Target, the sulfur reduction protein DsrE from Betaproteobacteria: MSGHPSLAILMWSADLSAPERLATPFVMAQAALALDATVELYFTARSVQLLTPAAGATPIGFGAERLALGAYLAQSHAAGVRMYACSQALHAAGLRREDLIPACQGLGGSVQFIDRSLDPAWRTLVF

Starting binder, a nanobody: DVQLQASGGGSVQAGGSLRLSCVASQNITSSTAMGWYRQVPGSQRERVALIFFGSTLYAGSVEGRFTISRDNAKNSIYLQMNNLKPEDSAVYYCRALINGFYWGQGTQVTVSS

Co-folded model of the target and the binder:
Amino acid sequence: MSGHPSLAILMWSADLSAPERLATPFVMAQAALALDATVELYFTARSVQLLTPAAGATPIGFGAERLALGAYLAQSHAAGVRMYACSQALHAAGLRREDLIPACQGLGGSVQFIDRSLDPAWRTLVF
Amino acid sequence: DVQLQASGGGSVQAGGSLRLSCVASQNITSSTAMGWYRQVPGSQRERVALIFFGSTLYAGSVEGRFTISRDNAKNSIYLQMNNLKPEDSAVYYCRALINGFYWGQGTQVTVSS
């Protein structure tokens, strides 16, 4: 019985300094959803700042199709994507869980992401 | 909210052709992932075709016979189905990924041998 695949995406180096590079992880997440995959997003390092409401106003995307980061996150959440923030990265950034958008499912760090990468039912991508 | 209206189903003999249409009530763009699914009674719904940006993907059983296309000006996608086989008989549904998944009502395709 073939199941649909599961995809864990680590957001590690993506940040607001290059918003044109931010669209690709979300385009890949959208493609995975369209292929009926279960998708999780893990935010660590500087990428935890993408989960703040202030970051949500930043337009990301290519050419004429720009969409606010917050809209991408909300669409992903509504489609069932689970989003986790690394607690140590939040602490280093001076952020608390309550400073993040409500779509963030909770705290998740390296152990949870590596558990996915060792599970043959999961594939991983890193941005 | 978003409504998807699928149409174009019908009965044809094997070897025939049909063209399905799906019209969305909201504007769609190339970044709107859309597709066609089909379901026979007692089975799970299966993906037949997908369009996302300029890329298309097909189930192996229909590749070379079916073509998905999009007309953003008409908020529509289409499925051209050629060389139809009895095993293509199913209810066909369109789906859009906008701010979540949205499904059309379905349109029956019946292919007789």
């Amino acid at each position: 019985m073939s199941g649909h695949p599961s995809l864990a995406i680590l957001m590690w180096s993506a940040d607001l300094s290059a918003p044109e590079r931010l669209a690709t992880p979300f385009v890949m997440a959208q493609a995975a959803l369209a292929l009926d995959a279960t998708v999780e997003l893990y935010f660590t390092a500087r990428s935890v700042q993408l989960l703040t409401p202030a970051a949500g106003a930043t337009p990301i995307g290519f050419g004429a199709e720009r969409l606010a980061l917050g809209a991408y996150l909300a669409q992903s959440h509504a489609a069932g994507v689970r989003m986790y923030a690394c607690s140590q990265a939040l602490h280093a950034a001076g952020l608390r869980r309550e400073d993040l958008i409500p779509a963030c499912q909770g705290l998740g760090g390296s152990v949870q992401f590596i558990d996915r990468s060792l599970d043959p039912a999961w594939r991983t991508l890193v941005f | 909210d978003v409504q998807l209206q699928a149409s174009g189903g019908g009965s044809v003999q094997a070897g025939g052709s049909l063209r399905l249409s799906c019209v969305a009530s909201q504007n769609i763009t190339s970044s709107t992932a859309m597709g066609w699914y089909r379901q026979v009674p007692g089975s799970q719904r299966e993906r037949v075709a997908l369009i996302f940006f300029g890329s298309t993907l097909y189930a192996g059983s229909v590749e070379g016979r079916f073509t998905i296309s999009r007309d953003n000006a008409k908020n529509s996608i289409y499925l051209q189905m050629n060389n139809l086989k009895p095993e293509d008989s199913a209810v066909y549904y369109c789906r859009a990924l906008i701010n979540g998944f949205y499904w059309g009502q379905g349109t029956q395709v019946t292919v007789s041998s």

Numbering runs sequentially along each chain rather than by an antibody scheme. All structures and effects on binding here are computed, not measured.

The site is mostly helical. Target residues Val27, Ala31, Leu33, Ala34 and Leu35 offer a nonpolar surface, alongside polar Gln30 and the acidic loop residue Asp36. The nanobody covers this surface with Leu50, Phe52 and Phe53 of CDR2 and Leu97 and Phe101 of CDR3, while its Tyr37, Arg47 and Arg95 engage target Asp36. Each variant is compared with its parent, the best design so far.

The first variant has leucine in place of Ile28 and isoleucine in place of Thr32, two CDR1 residues without steady target contacts. In silico, its affinity is on par with the parent's, and the parent stays. Ile32 packs against target Gln30, but binder Leu97 lets go of target Leu33, so the two effects may cancel.

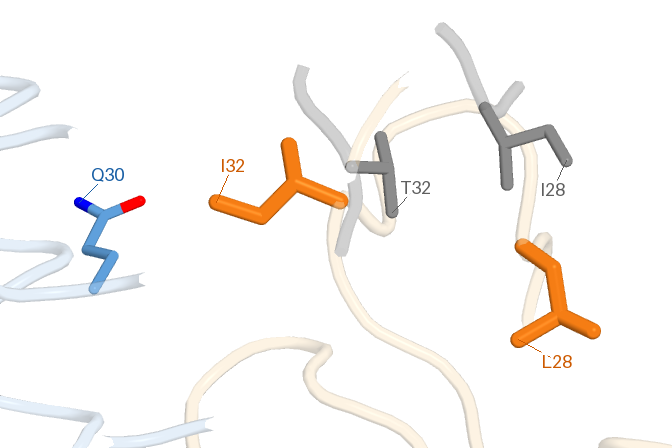
Isoleucine in place of Thr32 and leucine in place of Ile28, with target Gln30; in close-ups, old side chains are gray, new ones orange and target residues blue. In every panel, a dashed line is a polar contact in that particular model; the discussion ignores those that don't recur across predictions.

Next, methionine replaces Phe53, which rests on target Val27, and valine replaces Ile98, a CDR3 residue grazing target Gln75. The pair is predicted to be neutral and is not kept. Met53 only brushes target Val27 and Val98 still grazes target Gln75, suggesting that the aromatic ring is dispensable.

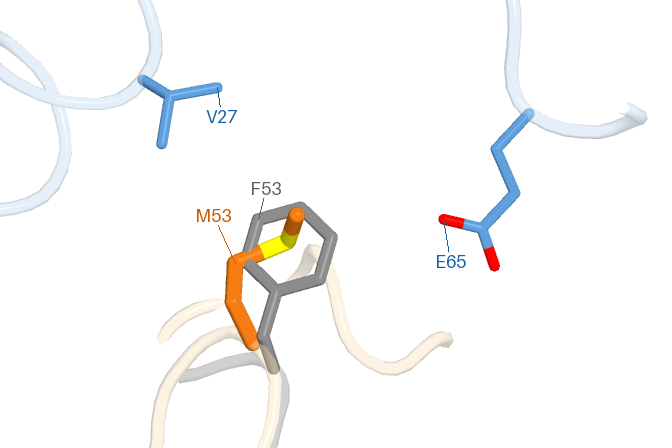
Methionine in place of Phe53, with target Val27 and Glu65.

Arginine takes the place of CDR1's Ser31, which hydrogen-bonds to target Glu65, and glutamate that of Phe101, which lies against target Leu33. This variant is expected to bind as well as the parent, which remains. Arg31 hydrogen-bonds to the backbone of target Ala64 and packs on Leu67, while binder Phe53 and Leu97 gain packing. Together these may offset Glu101's lack of contact.

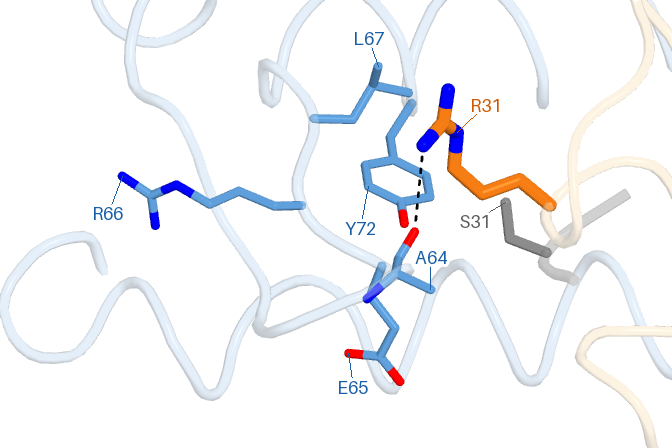
Arginine in place of Ser31, with target Ala64, Glu65 and Leu67.

Another variant puts aspartate in place of Ser31, arginine in place of Phe53 and leucine in place of Phe101, whose target partners are Glu65, Val27 and Leu33, respectively. The modelled interaction is undermined, and the variant is dropped. No reliable pose emerges. Repulsion between Asp31 and target Glu65 is plausible, but no mutation can be singled out.

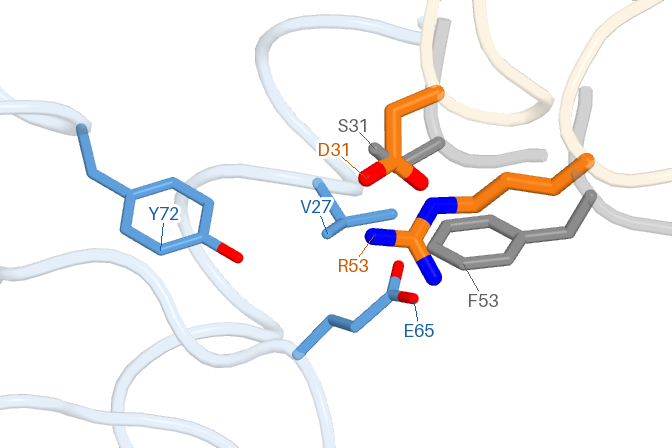
Arginine in place of Phe53 and aspartate in place of Ser31, with target Val27, Glu65 and Tyr72.

In CDR3, glycine replaces Arg95, methionine Leu97 and lysine Gly100. Arg95 forms a salt bridge with target Asp36 and a hydrogen bond to the Ala34 backbone; Leu97 meets target Leu33; Gly100 skims target Gln75, Ala78 and Ala79. The prediction is a large loss for binding, so the parent stands. The complex cannot be placed with confidence, though losing the salt bridge is a likely contributor.

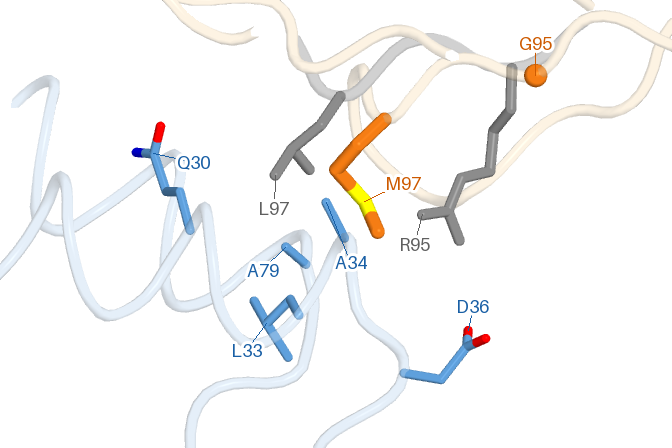
Methionine in place of Leu97 and glycine in place of Arg95, with target Leu33, Ala34 and Asp36.

Isoleucine in place of the noncontacting Thr32 is now combined with arginine in place of Phe53, on target Val27, and leucine in place of Ile98, near target Gln75. Computed affinity improves, and this variant becomes the parent. Ile32 packs on target Gln30, Leu98 brushes target Ala79, and binder Leu97 adds target Ala34. Arg53 keeps the packing on target Val27 and hydrogen-bonds to Gln30. Its nonpolar stem and polar tip seem suited to this mixed surface, although the three mutations share the credit.

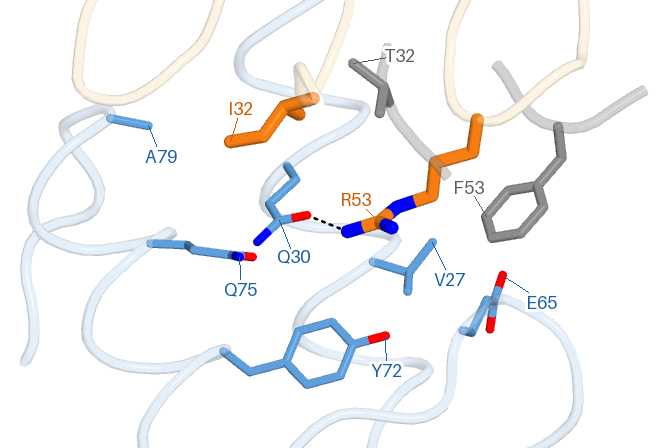
Arginine in place of Phe53 and isoleucine in place of Thr32, with target Val27, Gln30 and Gln75.

The next variant has leucine in place of Ile28, which has no steady partner, and arginine in place of Asn99, which lightly touches target Ala78 and Ala79. The pair is predicted to be beneficial and is carried forward. Leu28 makes no steady contact, but Arg99 packs on target Ala78, and binder Gly100 forms a backbone-to-backbone hydrogen bond with that alanine. The longer side chain may settle CDR3 against the helix.

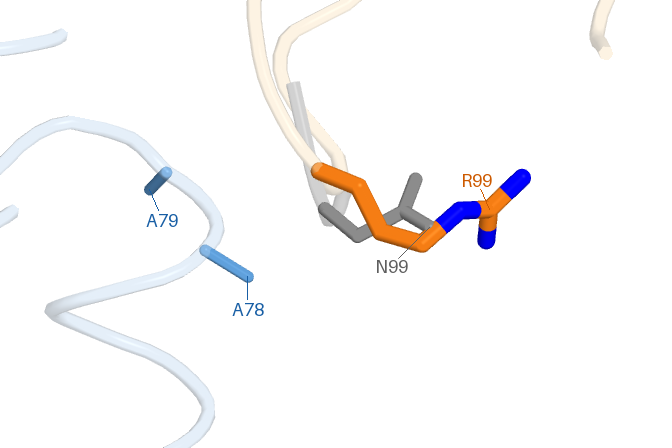
Arginine in place of Asn99, with target Ala78 and Ala79.

Lysine then replaces Arg53, which engages target Val27 and Gln30, and histidine replaces Leu97, now packed on target Leu33, Ala34 and Ala79. The variant is expected to bind far less tightly and is discarded. Lys53 turns to a salt bridge with target Glu65, His97 retains only target Ala79, and binder residues 99 and 100 release target Ala78. The new charge pair apparently cannot repay these losses.

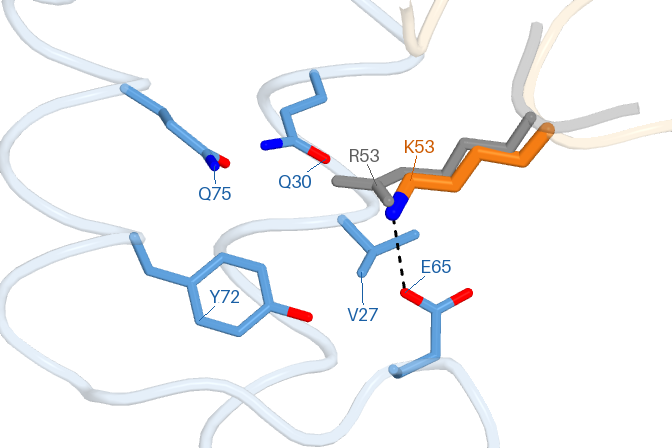
Lysine in place of Arg53, with target Val27, Gln30 and Glu65.

In CDR1, serine takes the place of Thr29 and methionine that of Ser31; neither steadily touches the target in this parent. The modelled interaction is reinforced, making this the new parent. Neither new residue has a steady contact either, so the contacts do not explain the gain.

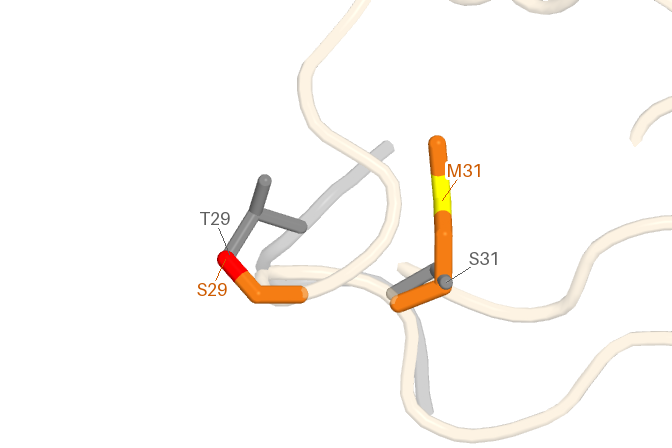
Serine in place of Thr29 and methionine in place of Ser31, with no target residue close enough to draw.

Two reversions follow: threonine in place of Ile32, which lies on target Gln30 and Gln75, and asparagine in place of Arg99, which lies on target Ala78. They amount to a large predicted loss and are rejected. Thr32 reaches only target Gln30, Asn99 makes glancing contact, Gly100 loses its hydrogen bond, and Leu97 leaves target Leu33 and Ala34. One or both larger side chains probably help seat CDR3.

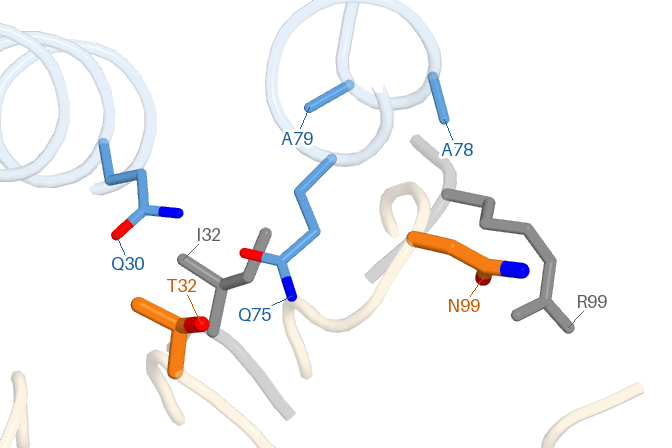
Threonine in place of Ile32 and asparagine in place of Arg99, with target Gln30, Gln75, Ala78 and Ala79.

Alanine replaces Leu50, which covers target Ala34 and Leu35, and serine replaces Arg95, the partner of target Asp36 and the Ala34 backbone. In silico, affinity declines, and the parent is retained. Neither short side chain holds a contact. Binder Ala33, Leu57 and Phe101 pick up packing on target Ala34 or Leu35, but this seems only a partial substitute.

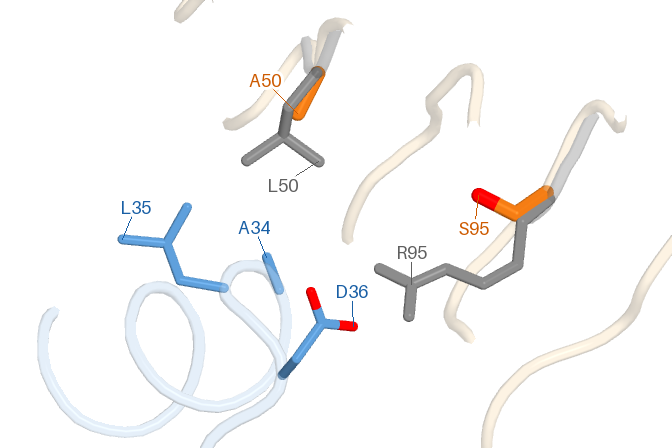
Alanine in place of Leu50 and serine in place of Arg95, with target Ala34, Leu35 and Asp36.

In CDR2, tryptophan takes the place of Phe52, which spans target Val27, Gln30 and Ala31, and phenylalanine that of Leu57, which grazes target Leu35. The pair is predicted to be strongly detrimental and is set aside. Trp52 misses target Val27, and Phe57 has no steady partner. The bulkier rings may fit poorly, though these modest contact changes hardly explain so large a drop.

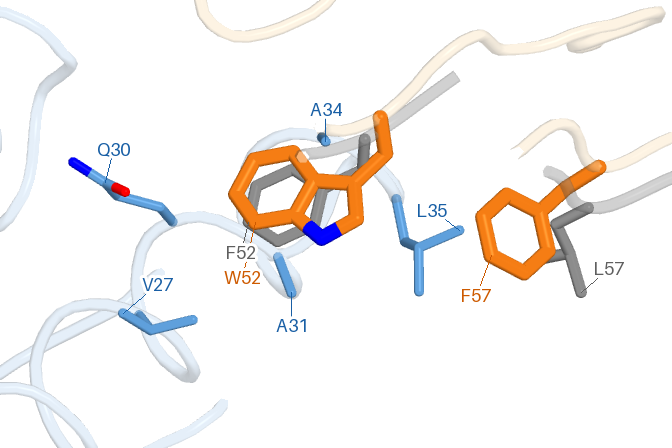
Tryptophan in place of Phe52 and phenylalanine in place of Leu57, with target Val27, Gln30, Ala31 and Leu35.

Another variant has tryptophan in place of Leu97, on target Leu33, Ala34 and Ala79, and phenylalanine in place of Leu98, which brushes target Ala78 and Ala79. It is expected to bind much more weakly, so the parent stays. Trp97 trades target Ala34 for Gln30, and Phe98 makes no steady contact. Binder Arg95 and Gly100 lose their hydrogen bonds and Arg99 its packing, as if the rings wedge CDR3 out of position.

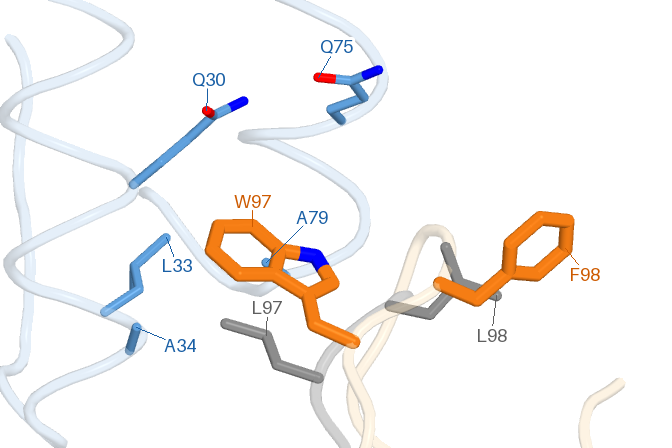
Tryptophan in place of Leu97 and phenylalanine in place of Leu98, with target Gln30, Leu33, Ala34 and Ala79.

Methionine replaces Phe52, on target Val27, Gln30 and Ala31, while phenylalanine replaces Leu98 and lysine Arg99, both beside target Ala78. The modelled interaction weakens, and the variant is not kept. Lys99 preserves the packing on target Ala78, and Phe98 grazes target Ala79. Met52, like tryptophan before it, misses target Val27, a possible common cause.

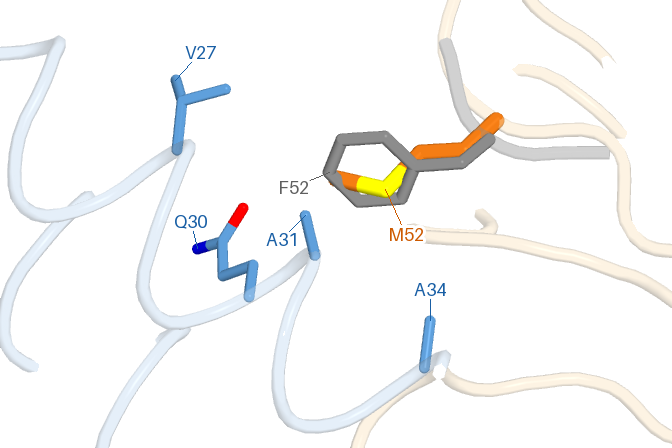
Methionine in place of Phe52, with target Val27, Gln30 and Ala31.

Valine takes the place of Ile32, on target Gln30 and Gln75; methionine that of Leu98, near target Ala78 and Ala79; and aspartate that of Gly100, hydrogen-bonded to target Ala78. The result is a large computed loss, leaving the parent unchanged. Val32 misses target Gln75, Met98 has no steady contact, and Asp100 lacks the backbone bond. Binder Arg95 and Leu97 also lose contacts. Position 100 may need glycine's small size or backbone freedom.

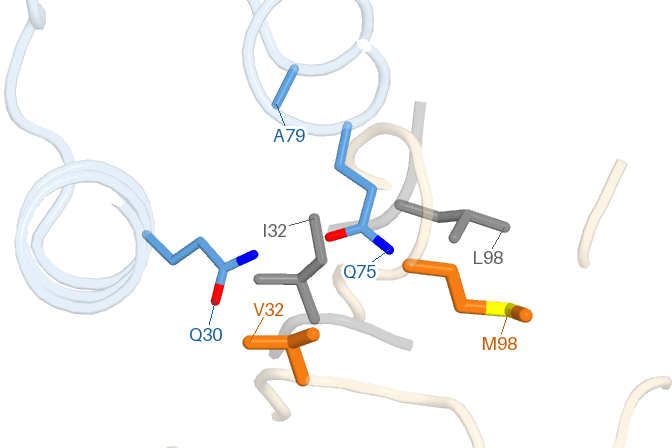
Valine in place of Ile32 and methionine in place of Leu98, with target Gln30, Gln75 and Ala79.

Histidine replaces Arg95, the partner of target Asp36 and Ala34, and glycine replaces Arg99, on target Ala78. Predicted affinity falls sharply, and the variant is rejected. His95, shorter and mostly uncharged, makes no steady contact. Gly99 bonds to the backbone of target Ala79 while Gly100 loses Ala78, an exchange that seems unable to make up for the missing salt bridge and packing.

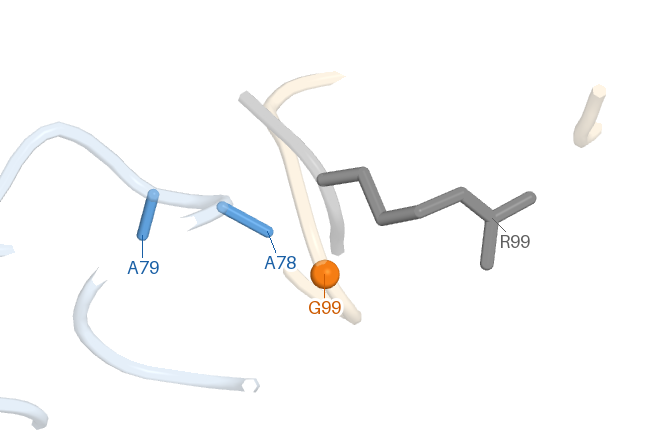
Glycine in place of Arg99, with target Ala78 and Ala79.

The best design is thus the standing parent, which differs from the start in carrying Leu28, Ser29, Met31, Ile32, Arg53, Leu98 and Arg99. Its interface is confidently modelled, and it is predicted to bind far better than the starting nanobody.

Final sequence: DVQLQASGGGSVQAGGSLRLSCVASQNLSSMIAMGWYRQVPGSQRERVALIFRGSTLYAGSVEGRFTISRDNAKNSIYLQMNNLKPEDSAVYYCRALLRGFYWGQGTQVTVSS

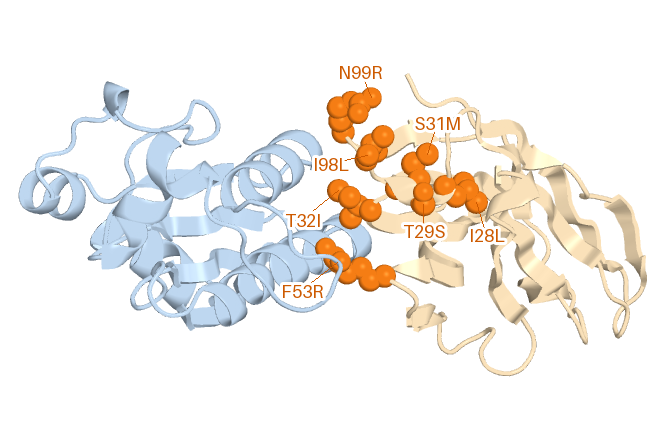
The final complex, with the target pale blue, the binder pale orange and side chains that differ from the start as orange spheres.

The predictions favor a binder that holds target Asp36 with Arg95, supported by framework Tyr37 and Arg47, which were never varied. Across the nonpolar surface they favor a close fit: Leu50 on target Ala34 and Leu35, Phe52 on target Val27, Gln30 and Ala31, and Leu97 on target Leu33, Ala34 and Ala79. At the edges they favor Ile32 against target Gln30 and Gln75, Arg53 over target Val27, and a long side chain at binder position 99 on target Ala78, with Gly100 bonding to that alanine's backbone.

They disfavor replacing the binder's Arg95, putting tryptophan at 52 or 97, shortening 32, 50 or 99, and adding a charged side chain at 100. Because mutations always came in groups, these preferences are inferences. Extra contacts alone are a poor guide: binder Phe101 regains target Leu33 in several of the variants predicted to be far worse, in which CDR3 loses its backbone hydrogen bond to target Ala78.